The target is a bacterial nucleoid-associated protein.

Target sequence: MFDKFKQMGNQVSQLKQIRDQAIQMQKQLQAEVIEVEEDGIRVVMTADQKVQTVTIDGKYEERLVKVLNDAIKKSQQIAAKKLQEMSGGLKGLLGGMGGGAPQ

Starting minibinder sequence: NSEEEIKKLVKKLIKALKPMLAATYFVVRNEEEFEEFYNLFVEIVPKLQKAESKEELKELVEEFEKKLEELLQ

Folding the sequences together gives this model.
């Protein structure tokens, strides 16, 4: 019993360490600015995949920024569903009882 | 189905939770959503360690995956 509680404390601490590292990574990515320009189109975004500005021939395109960020968010939602379907491997670790094992 | 087999399965499940938690960072857009995932992952660890049968582990994993899906969408 106490050995299981001690192992539980260690595992929770490792999860907290992952959380703390992820938060620090997020801050670092938010601080990194990416600028790409070609043919009069300039995109400025941060490395955490948030579009800040788009200009076309020097004119800001706020509607395009909004739609691009919406598209990226939807892409992330699809990635999350795919990850969950593949991570249905938690049931697979229990001997193939997981729903949605990838084929 | 010995006690050692169940312990081994629990270790594998908990080991899989760590990269899954890290991966959720890339599919959420803010810290508050990530905290919700963190709390869910922390909650299941003691439940998995207390489980004494494969059937208990299945029920816990099923509940966890349902809650995880709710947080993702």
């Amino acid at each position: 019993m106490f050995d299981k509680f001690k192992q539980m404390g260690n595992q929770v601490s490792q999860l907290k360490q992952i959380r703390d590292q992820a938060i620090q990574m997020q801050k670092q990515l938010q601080a990194e600015v990416i600028e790409v320009e070609e043919d009069g189109i300039r995109v400025v975004m941060t490395a955490d995949q948030k579009v800040q500005t788009v200009t076309i021939d020097g004119k800001y395109e706020e509607r395009l920024v909004k739609v691009l960020n919406d598209a990226i968010k939807k892409s992330q939602q699809i990635a999350a569903k795919k990850l969950q379907e593949m991570s249905g491997g938690l049931k697979g670790l229990l001997g193939g009882m997981g729903g949605g094992a990838p084929q | 189905n010995s006690e050692e087999e169940i312990k081994k399965l629990v270790k594998k499940l908990i080991k899989a939770l760590k990269p899954m938690l890290a991966a959720t960072y890339f599919v959420v857009r803010n810290e508050e959503e990530f905290e919700e995932f963190y709390n869910l992952f922390v909650e299941i660890v003691p439940k998995l360690q207390k489980a004494e049968s494969k059937e208990e582990l299945k029920e816990l994993v099923e509940e966890f995956e349902k809650k995880l899906e709710e947080l993702l969408q």

Every structure and binding outcome here is computed, not measured.

## Candidate 1: M20L, E35D, K58R

In the starting binder, M20 rests on target S87 and L90, E35 forms a salt bridge with target R19, and K58 lies against target L94 and M97. Are M20L, E35D and K58R tolerated without loss of affinity?

Result: Yes, predicted affinity is about the same, and the starting design remains the running best. L20 shifts to target L83, M86 and S87, D35 keeps the salt bridge, and R58 retains target M97. Each substitution preserves charge or hydrophobicity, which probably limits its effect.

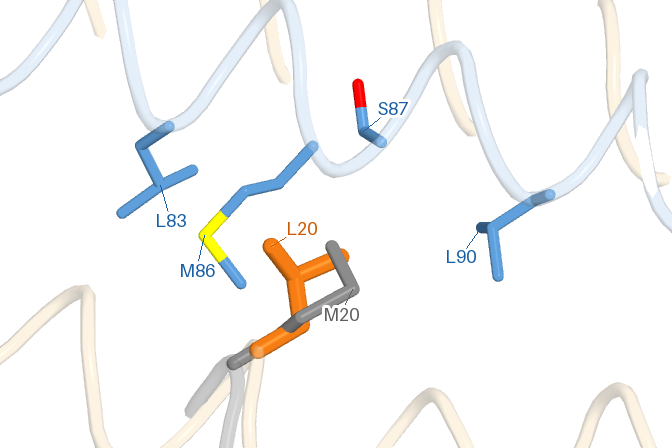
M20L beside target L83, M86, S87 and L90, with the old side chain gray, the new one orange and target residues blue. In every panel, a dashed line is a polar contact in that particular model; only those that persist from model to model count as bonds in the text.

## Candidate 2: F26L, L57I, E62Q

Binder L57 sits against target L94, while F26 and E62 only graze target Q76 and K91, respectively. Should F26L with L57I and E62Q be considered a gain-of-binding variant?

Result: No, it is predicted to lose binding and is dropped. The binder cannot be placed reliably on the target, so there are no new contacts to explain the loss.

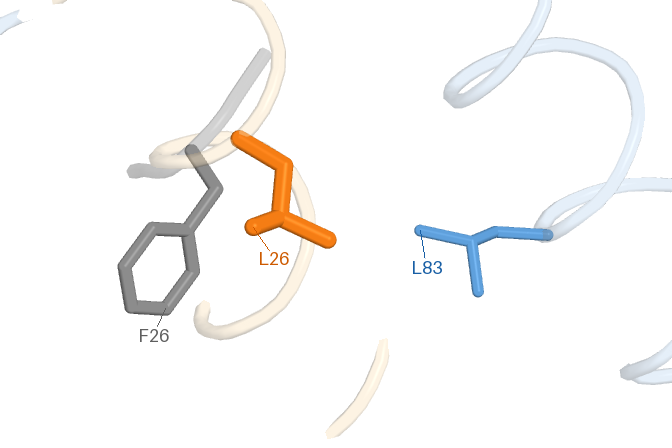
F26L shown with target L83.

## Candidate 3: E65I

On the binder's third helix, E65 makes a salt bridge with target K91 and a backbone hydrogen bond to target Q84. Does E65I rate as positive, negative or null for affinity?

Result: Positive, by prediction, and this becomes the running best. I65 nestles against target S87 and K91. Lysine has a long hydrocarbon stem, and covering it with a nonpolar side chain may be worth more here than pairing with its charge.

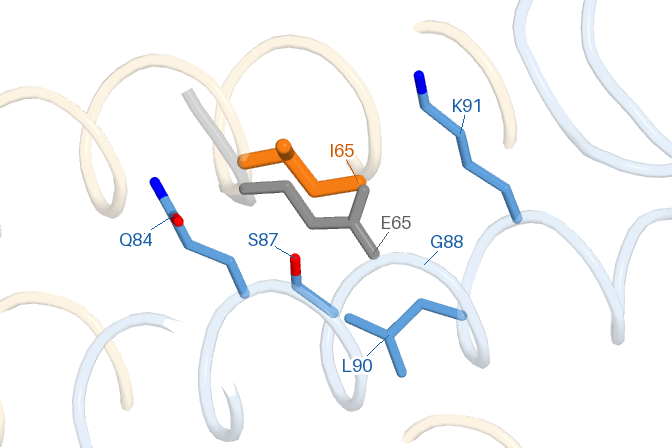
E65I among target Q84, S87, L90 and K91.

## Candidate 4: Y25G, Y38F

Binder Y25, on the first helix, covers target A22, M25 and Q26. Y38, on the second, lies across target L15, K16 and R19. Do Y25G and Y38F reduce the binder's hold?

Result: No, the modelled hold is about the same, and the running best stands. G25 makes no lasting contact, and F38 moves toward target R19 and A22. Binder E35 loses its salt bridge while E31 gains one with target K27, perhaps in compensation. Neither the Y25 ring nor the Y38 hydroxyl seems essential.

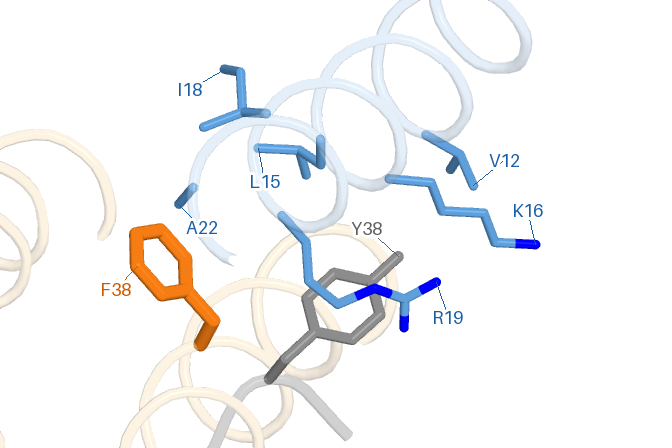
Y38F with target L15, K16, R19 and A22.

## Candidate 5: P19K, E35D, L68F

Binder P19 brushes target M86, E35 pairs with target R19, and L68, on the third helix, touches target L83. Is the binder improved by P19K, E35D and L68F?

Result: It appears so in the prediction, and all three enter the running best. F68 spans target L83 and S87, K19 stays peripheral, and both D35 and binder E31 now pair with target R19. A broader nonpolar surface could help, as could removing a helix-disrupting proline, but the effects cannot be separated.

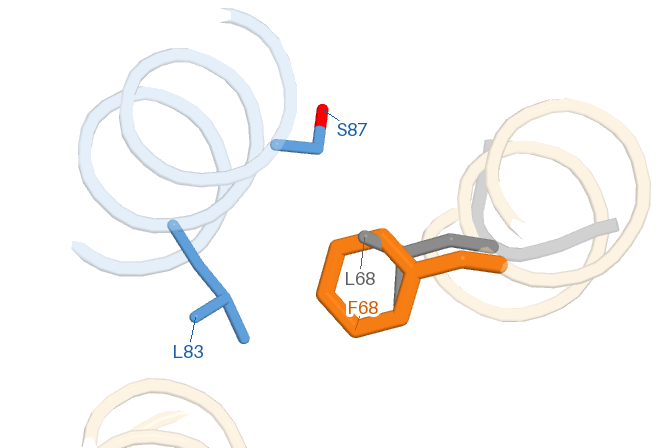
L68F beside target L83 and S87.

## Candidate 6: K19P, F34Y, K58R

Binder K19 skims target M86, F34 lies on target R19, A22 and I23, and K58 meets target L94. Are K19P, F34Y and K58R tolerated without loss of affinity?

Result: Yes, computed affinity hardly moves, and the running best is unchanged. Y34 covers the same residues, suggesting that either ring fits, while P19 and R58 make only glancing contact. The proline's return carries no evident cost in this combination.

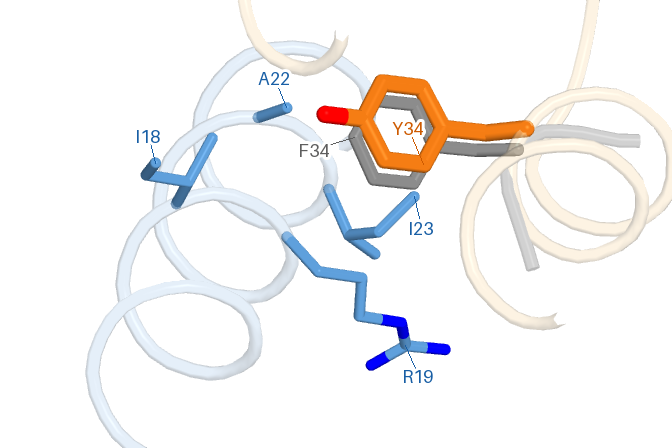
F34Y with target I18, R19, A22 and I23.

## Candidate 7: M20G, N30R, F34G

Binder M20 reaches target L83, M86, S87 and L90. Loop residue N30 grazes target Q26, and F34 covers target R19, A22 and I23. Do M20G, N30R and F34G make a gain-of-binding variant?

Result: No, predicted binding falls, and none is kept. All three new residues lack stable contacts, and the binder shifts on the target. Glycine removes packing surface and tends to destabilize helices, a plausible cause, though N30R may also contribute.

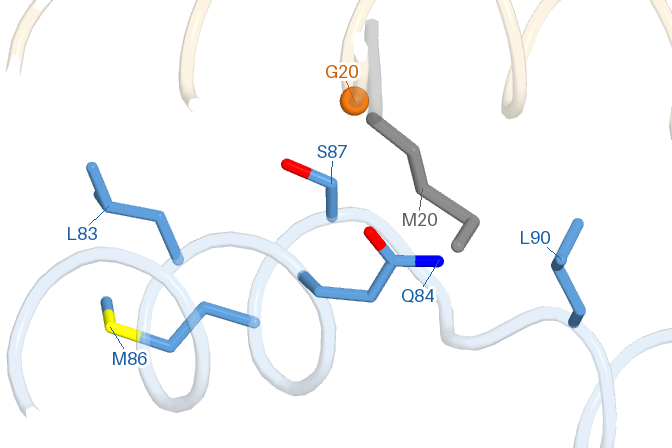
M20G with target L83, M86, S87 and L90.

## Candidate 8: P46V

P46, on the binder's second helix, touches target V12. Is P46V positive, negative or null for affinity?

Result: Most likely null, according to the prediction, so the running best stays. V46 only brushes target M8 and V12, and probably buries too little surface to matter by itself.

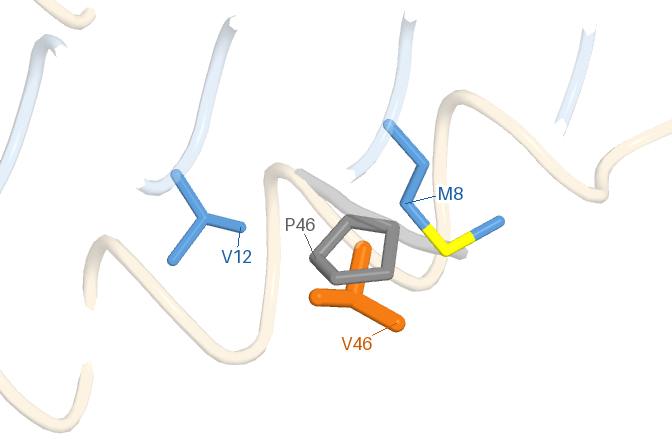
P46V near target M8 and V12.

## Candidate 9: L9Y, I14S, Y38A

Binder L9 contacts target L93 and L94, I14 meets target Q11, and Y38 spans target L15, K16 and R19. Do L9Y, I14S and Y38A weaken the hold on the target?

Result: Yes, the predicted hold is greatly reduced, and the candidate is discarded. No dependable model of the complex emerges. Serine and alanine would remove packing surface and tyrosine might crowd position 9, but no single substitution can be blamed.

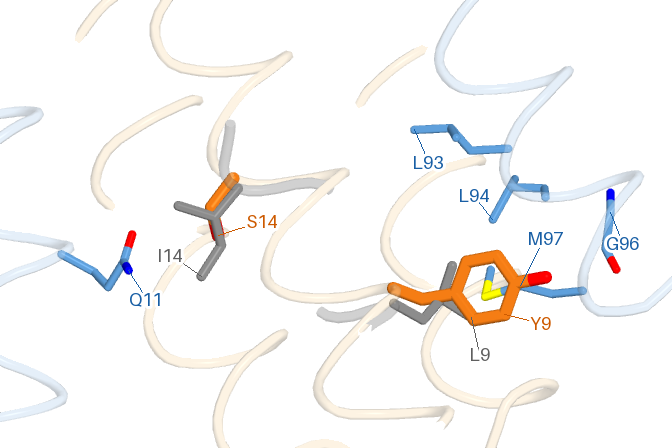
L9Y and I14S with target Q11, L93, L94 and M97.

## Candidate 10: K18F, Y38E, K58D

Binder K18 hydrogen bonds to target Q11 and Q14 and leans on target I18. Y38 covers target L15, K16 and R19, and K58 touches target L94. Do K18F, Y38E and K58D improve the binder?

Result: It appears not; predicted binding is far worse, and the running best stands. The bound arrangement is too uncertain to interpret. On chemical grounds, phenylalanine cannot replace lysine's hydrogen bonds, and the two acids may sit poorly beside target leucines.

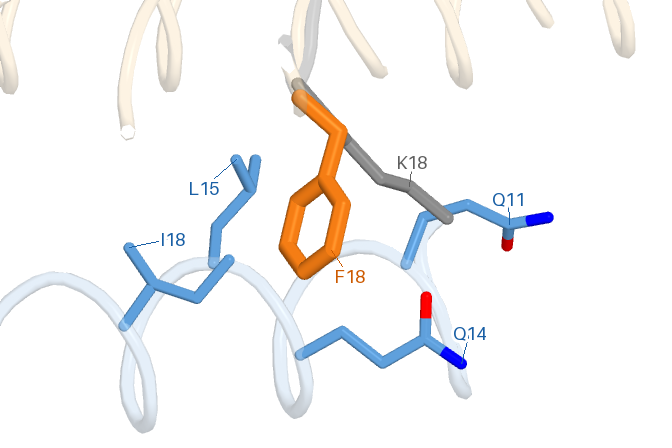
K18F with target Q11, Q14, L15 and I18.

## Candidate 11: E31R, L72Y

Binder E31, early in the second helix, forms salt bridges with target R19 and K27 and touches target I23. L72, near the binder's end, rests on target A80 and Q84. Are E31R and L72Y tolerated without loss of affinity?

Result: No, predicted affinity drops sharply, and both are dropped. R31 puts a positive charge close to target R19 and K27, likely turning attraction into repulsion. Y72 keeps only target A80 and may add to the loss.

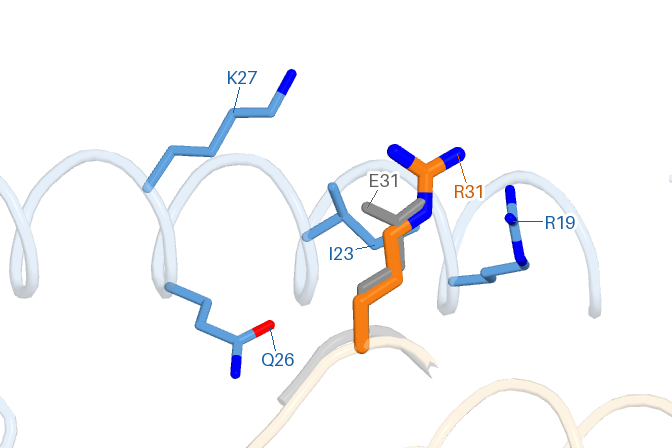
E31R with target R19, I23, Q26 and K27.

## Candidate 12: L72R

Binder L72, against target A80 and Q84, now changes alone. Should L72R be considered a gain-of-binding variant?

Result: No, it is expected to lose binding, so leucine stays. R72 lies against target K81 instead. The likely cost is twofold: a nonpolar contact disappears and two positive charges come together.

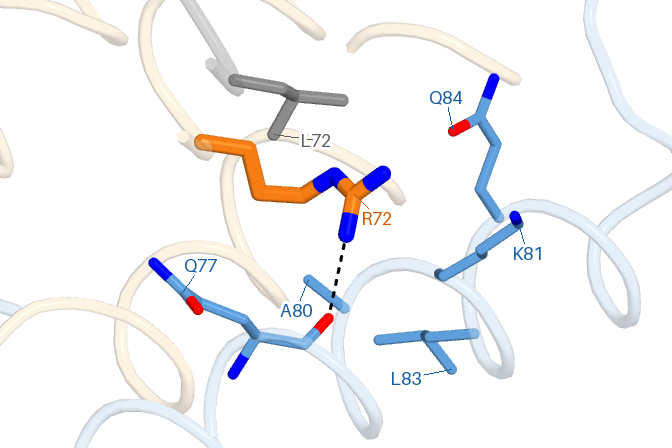
L72R with target A80, K81, L83 and Q84.

## Candidate 13: K7E, M20L, Y25G

On the binder's first helix, K7 has no persistent target contact, M20 touches target L83, M86, S87 and L90, and Y25 covers target A22, M25 and Q26. Are K7E, M20L and Y25G together positive, negative or null for affinity?

Result: Positive, as computed, and all three join the running best. L20 keeps target M86 and S87, and G25 makes only faint contact. Nearby, binder T24 gains target L83, and the backbones of binder V28 and R29 hydrogen bond to target Q26 and Q30, respectively.

Smaller side chains may let the loop settle closer. However, M20L and Y25G each appear in earlier neutral candidates and K7E is untested alone, so the gain belongs to the set.

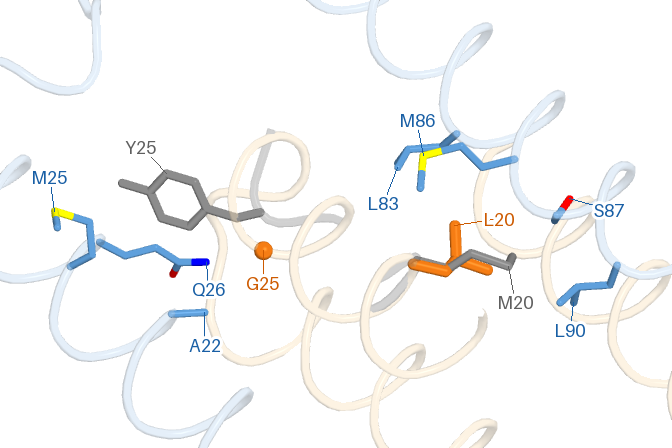
M20L and Y25G with target A22, Q26, M86 and S87.

## Candidate 14: L21V, R29H, E31F

Binder L21 presses on target L15 and I18. R29 hydrogen bonds with target Q30, D48 and Q49, and E31 pairs with target R19 and K27. Do L21V, R29H and E31F loosen the binder's hold?

Result: Yes, the modelled hold is much weaker, and none is retained. Without a trustworthy placement, the cause is uncertain. Valine has less reach than leucine, histidine may miss arginine's partners, and phenylalanine cannot form salt bridges.

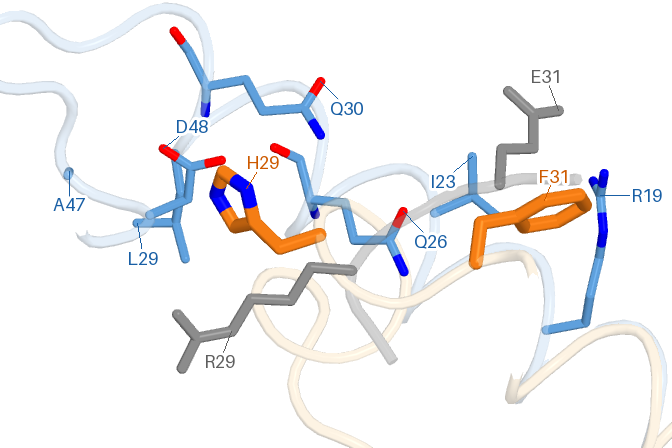
E31F and R29H, with the variant laid onto the earlier design's pose, beside target R19, I23, Q30 and D48.

## Candidate 15: G25Y, Y38D, V42M

Binder G25 skims target A22 and Q26, Y38 lies over target L15, K16 and R19, and V42 brushes target V12 and L15. Is the binder improved by G25Y, Y38D and V42M?

Result: It appears not; predicted binding worsens greatly, and the running best is kept. Y25 meets target I18, R19 and A22, and M42 reaches target L15 and K16. D38 forms a salt bridge with target R19, but binder E31 loses its own, and binder R29 loses its bond to target Q30. The new contacts seemingly cannot repay these losses and the missing ring at position 38.

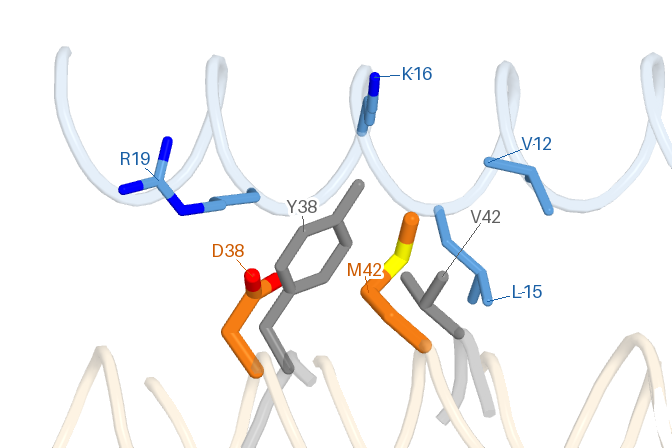
Y38D and V42M with target V12, L15, K16 and R19.

## Candidate 16: E31L, E69Q

Binder E31 bridges target R19 and K27, while E69, on the third helix, touches target Q84. Are E31L and E69Q tolerated without loss of affinity?

Result: No, the computed loss is large, and neither is kept. L31 contacts target A22, I23 and Q26, Q69 merely grazes target L94, and binder R29 loses hydrogen bonds to target Q30 and Q49. Nonpolar contact at position 31 seems a poor replacement for salt bridges, though E69Q may share responsibility.

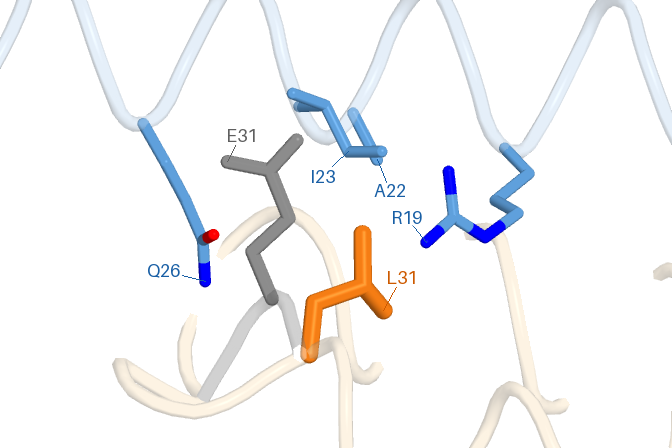
E31L, with the old binder laid onto the new pose, beside target R19, A22, I23 and Q26.

## Candidate 17: K58R

K58, on the binder's third helix, lies against target L94. Does K58R alone count as a gain-of-binding variant?

Result: No, the predicted effect is neutral, and lysine stays. R58 touches the same leucine, presumably because both side chains offer a long stem and a positive tip.

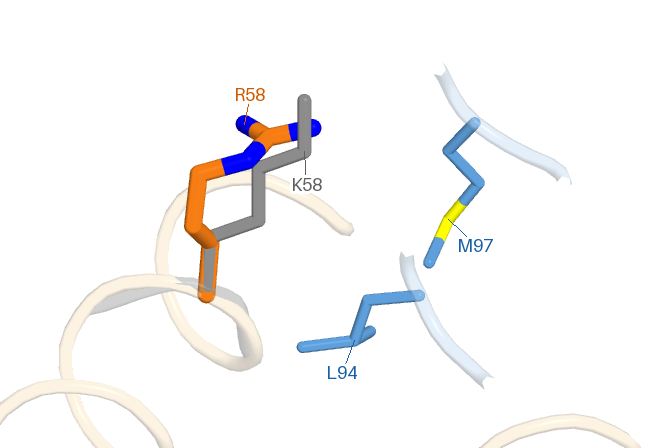
K58R beside target L94 and M97.

## Candidate 18: F68D

Binder F68 covers target L83 and S87. Does F68D rate as positive, negative or null for affinity?

Result: Strongly negative in the prediction, so phenylalanine remains. D68 contacts target Q84 instead, the binder shifts, and its L20 and A23 lose target M86. A short, charged side chain probably cannot fill this largely nonpolar site and is costly to shield from water.

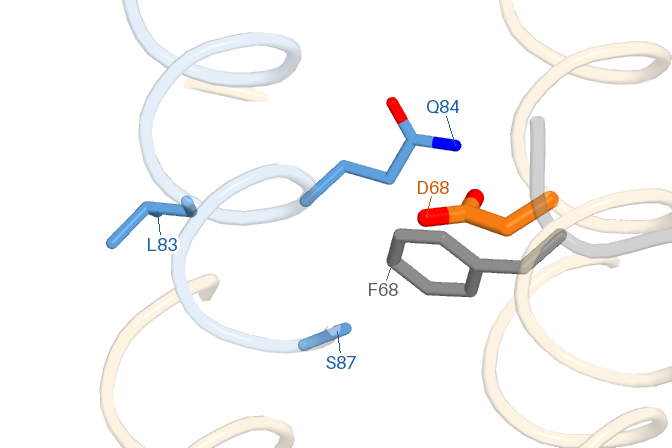
F68D with target L83, Q84 and S87.

## Candidate 19: P46V, E69A

Binder P46 touches target V12, and E69 rests on target Q84. Do P46V and E69A reduce how well the binder holds on?

Result: No, the predicted hold becomes firmer, and both enter the running best. V46 lightly touches target M8 and V12, and A69 keeps target Q84. Binder V27 gains target A80, and binder V42 gains target V12. P46V alone is neutral in an earlier design, which hints at a role for helix-favoring alanine or for the combination, but the contacts do not settle it.

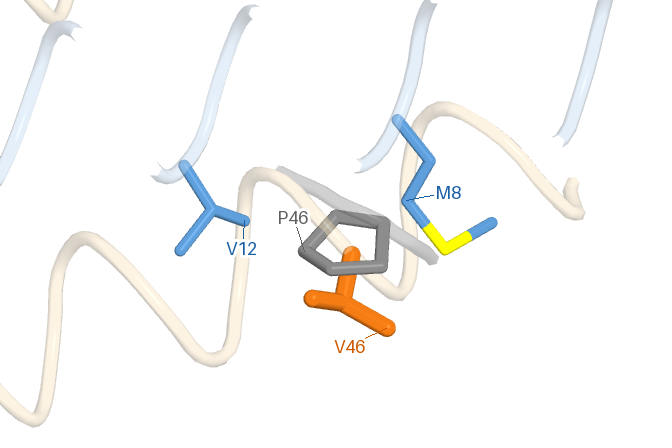
P46V alongside target M8 and V12.

## The overall best

Candidate 19 is the overall best, predicted to bind far better than the starting design. It carries K7E, P19K, M20L, Y25G, E35D, P46V, E65I, L68F and E69A.

Final sequence: NSEEEIEKLVKKLIKALKKLLAATGFVVRNEEEFDEFYNLFVEIVVKLQKAESKEELKELVEEFIKKFAELLQ

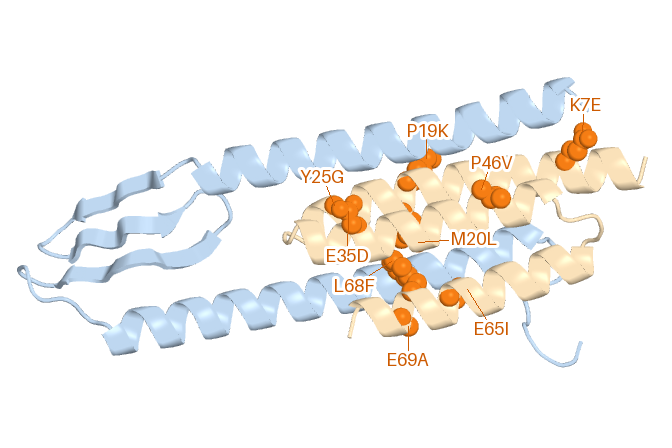
The final complex, with the target pale blue, the binder pale orange and side chains that differ from the start as orange spheres.

## What this target wants

The predictions favor nonpolar side chains along the target's helical stretch from A79 to L94. Single substitutions give the clearest evidence: on the binder, isoleucine beats glutamate at 65, phenylalanine far outperforms aspartate at 68, and leucine beats arginine at 72. Binder L13, L17, L20, V27, V61 and F64 also line this surface.

Around target R19 and K27, the predictions favor negative charge, supplied by binder E31 and an acid at 35. Beside these, they favor aromatic rings at binder positions 34 and 38, lying along the target from L15 to I23, where either phenylalanine or tyrosine appears acceptable. Binder L21 adds nonpolar contact, and binder K18 and R29 add hydrogen bonds. These preferences are less certain because they come from grouped substitutions.

There is more freedom at binder position 58, which accepts lysine or arginine, and small residues are accommodated at 25 and 69. The predictions argue against positive charge facing target R19, K27 or K81, against giving up the acid at binder position 31, and against replacing the binder's rings at 34, 38 or 68 with tiny or acidic side chains.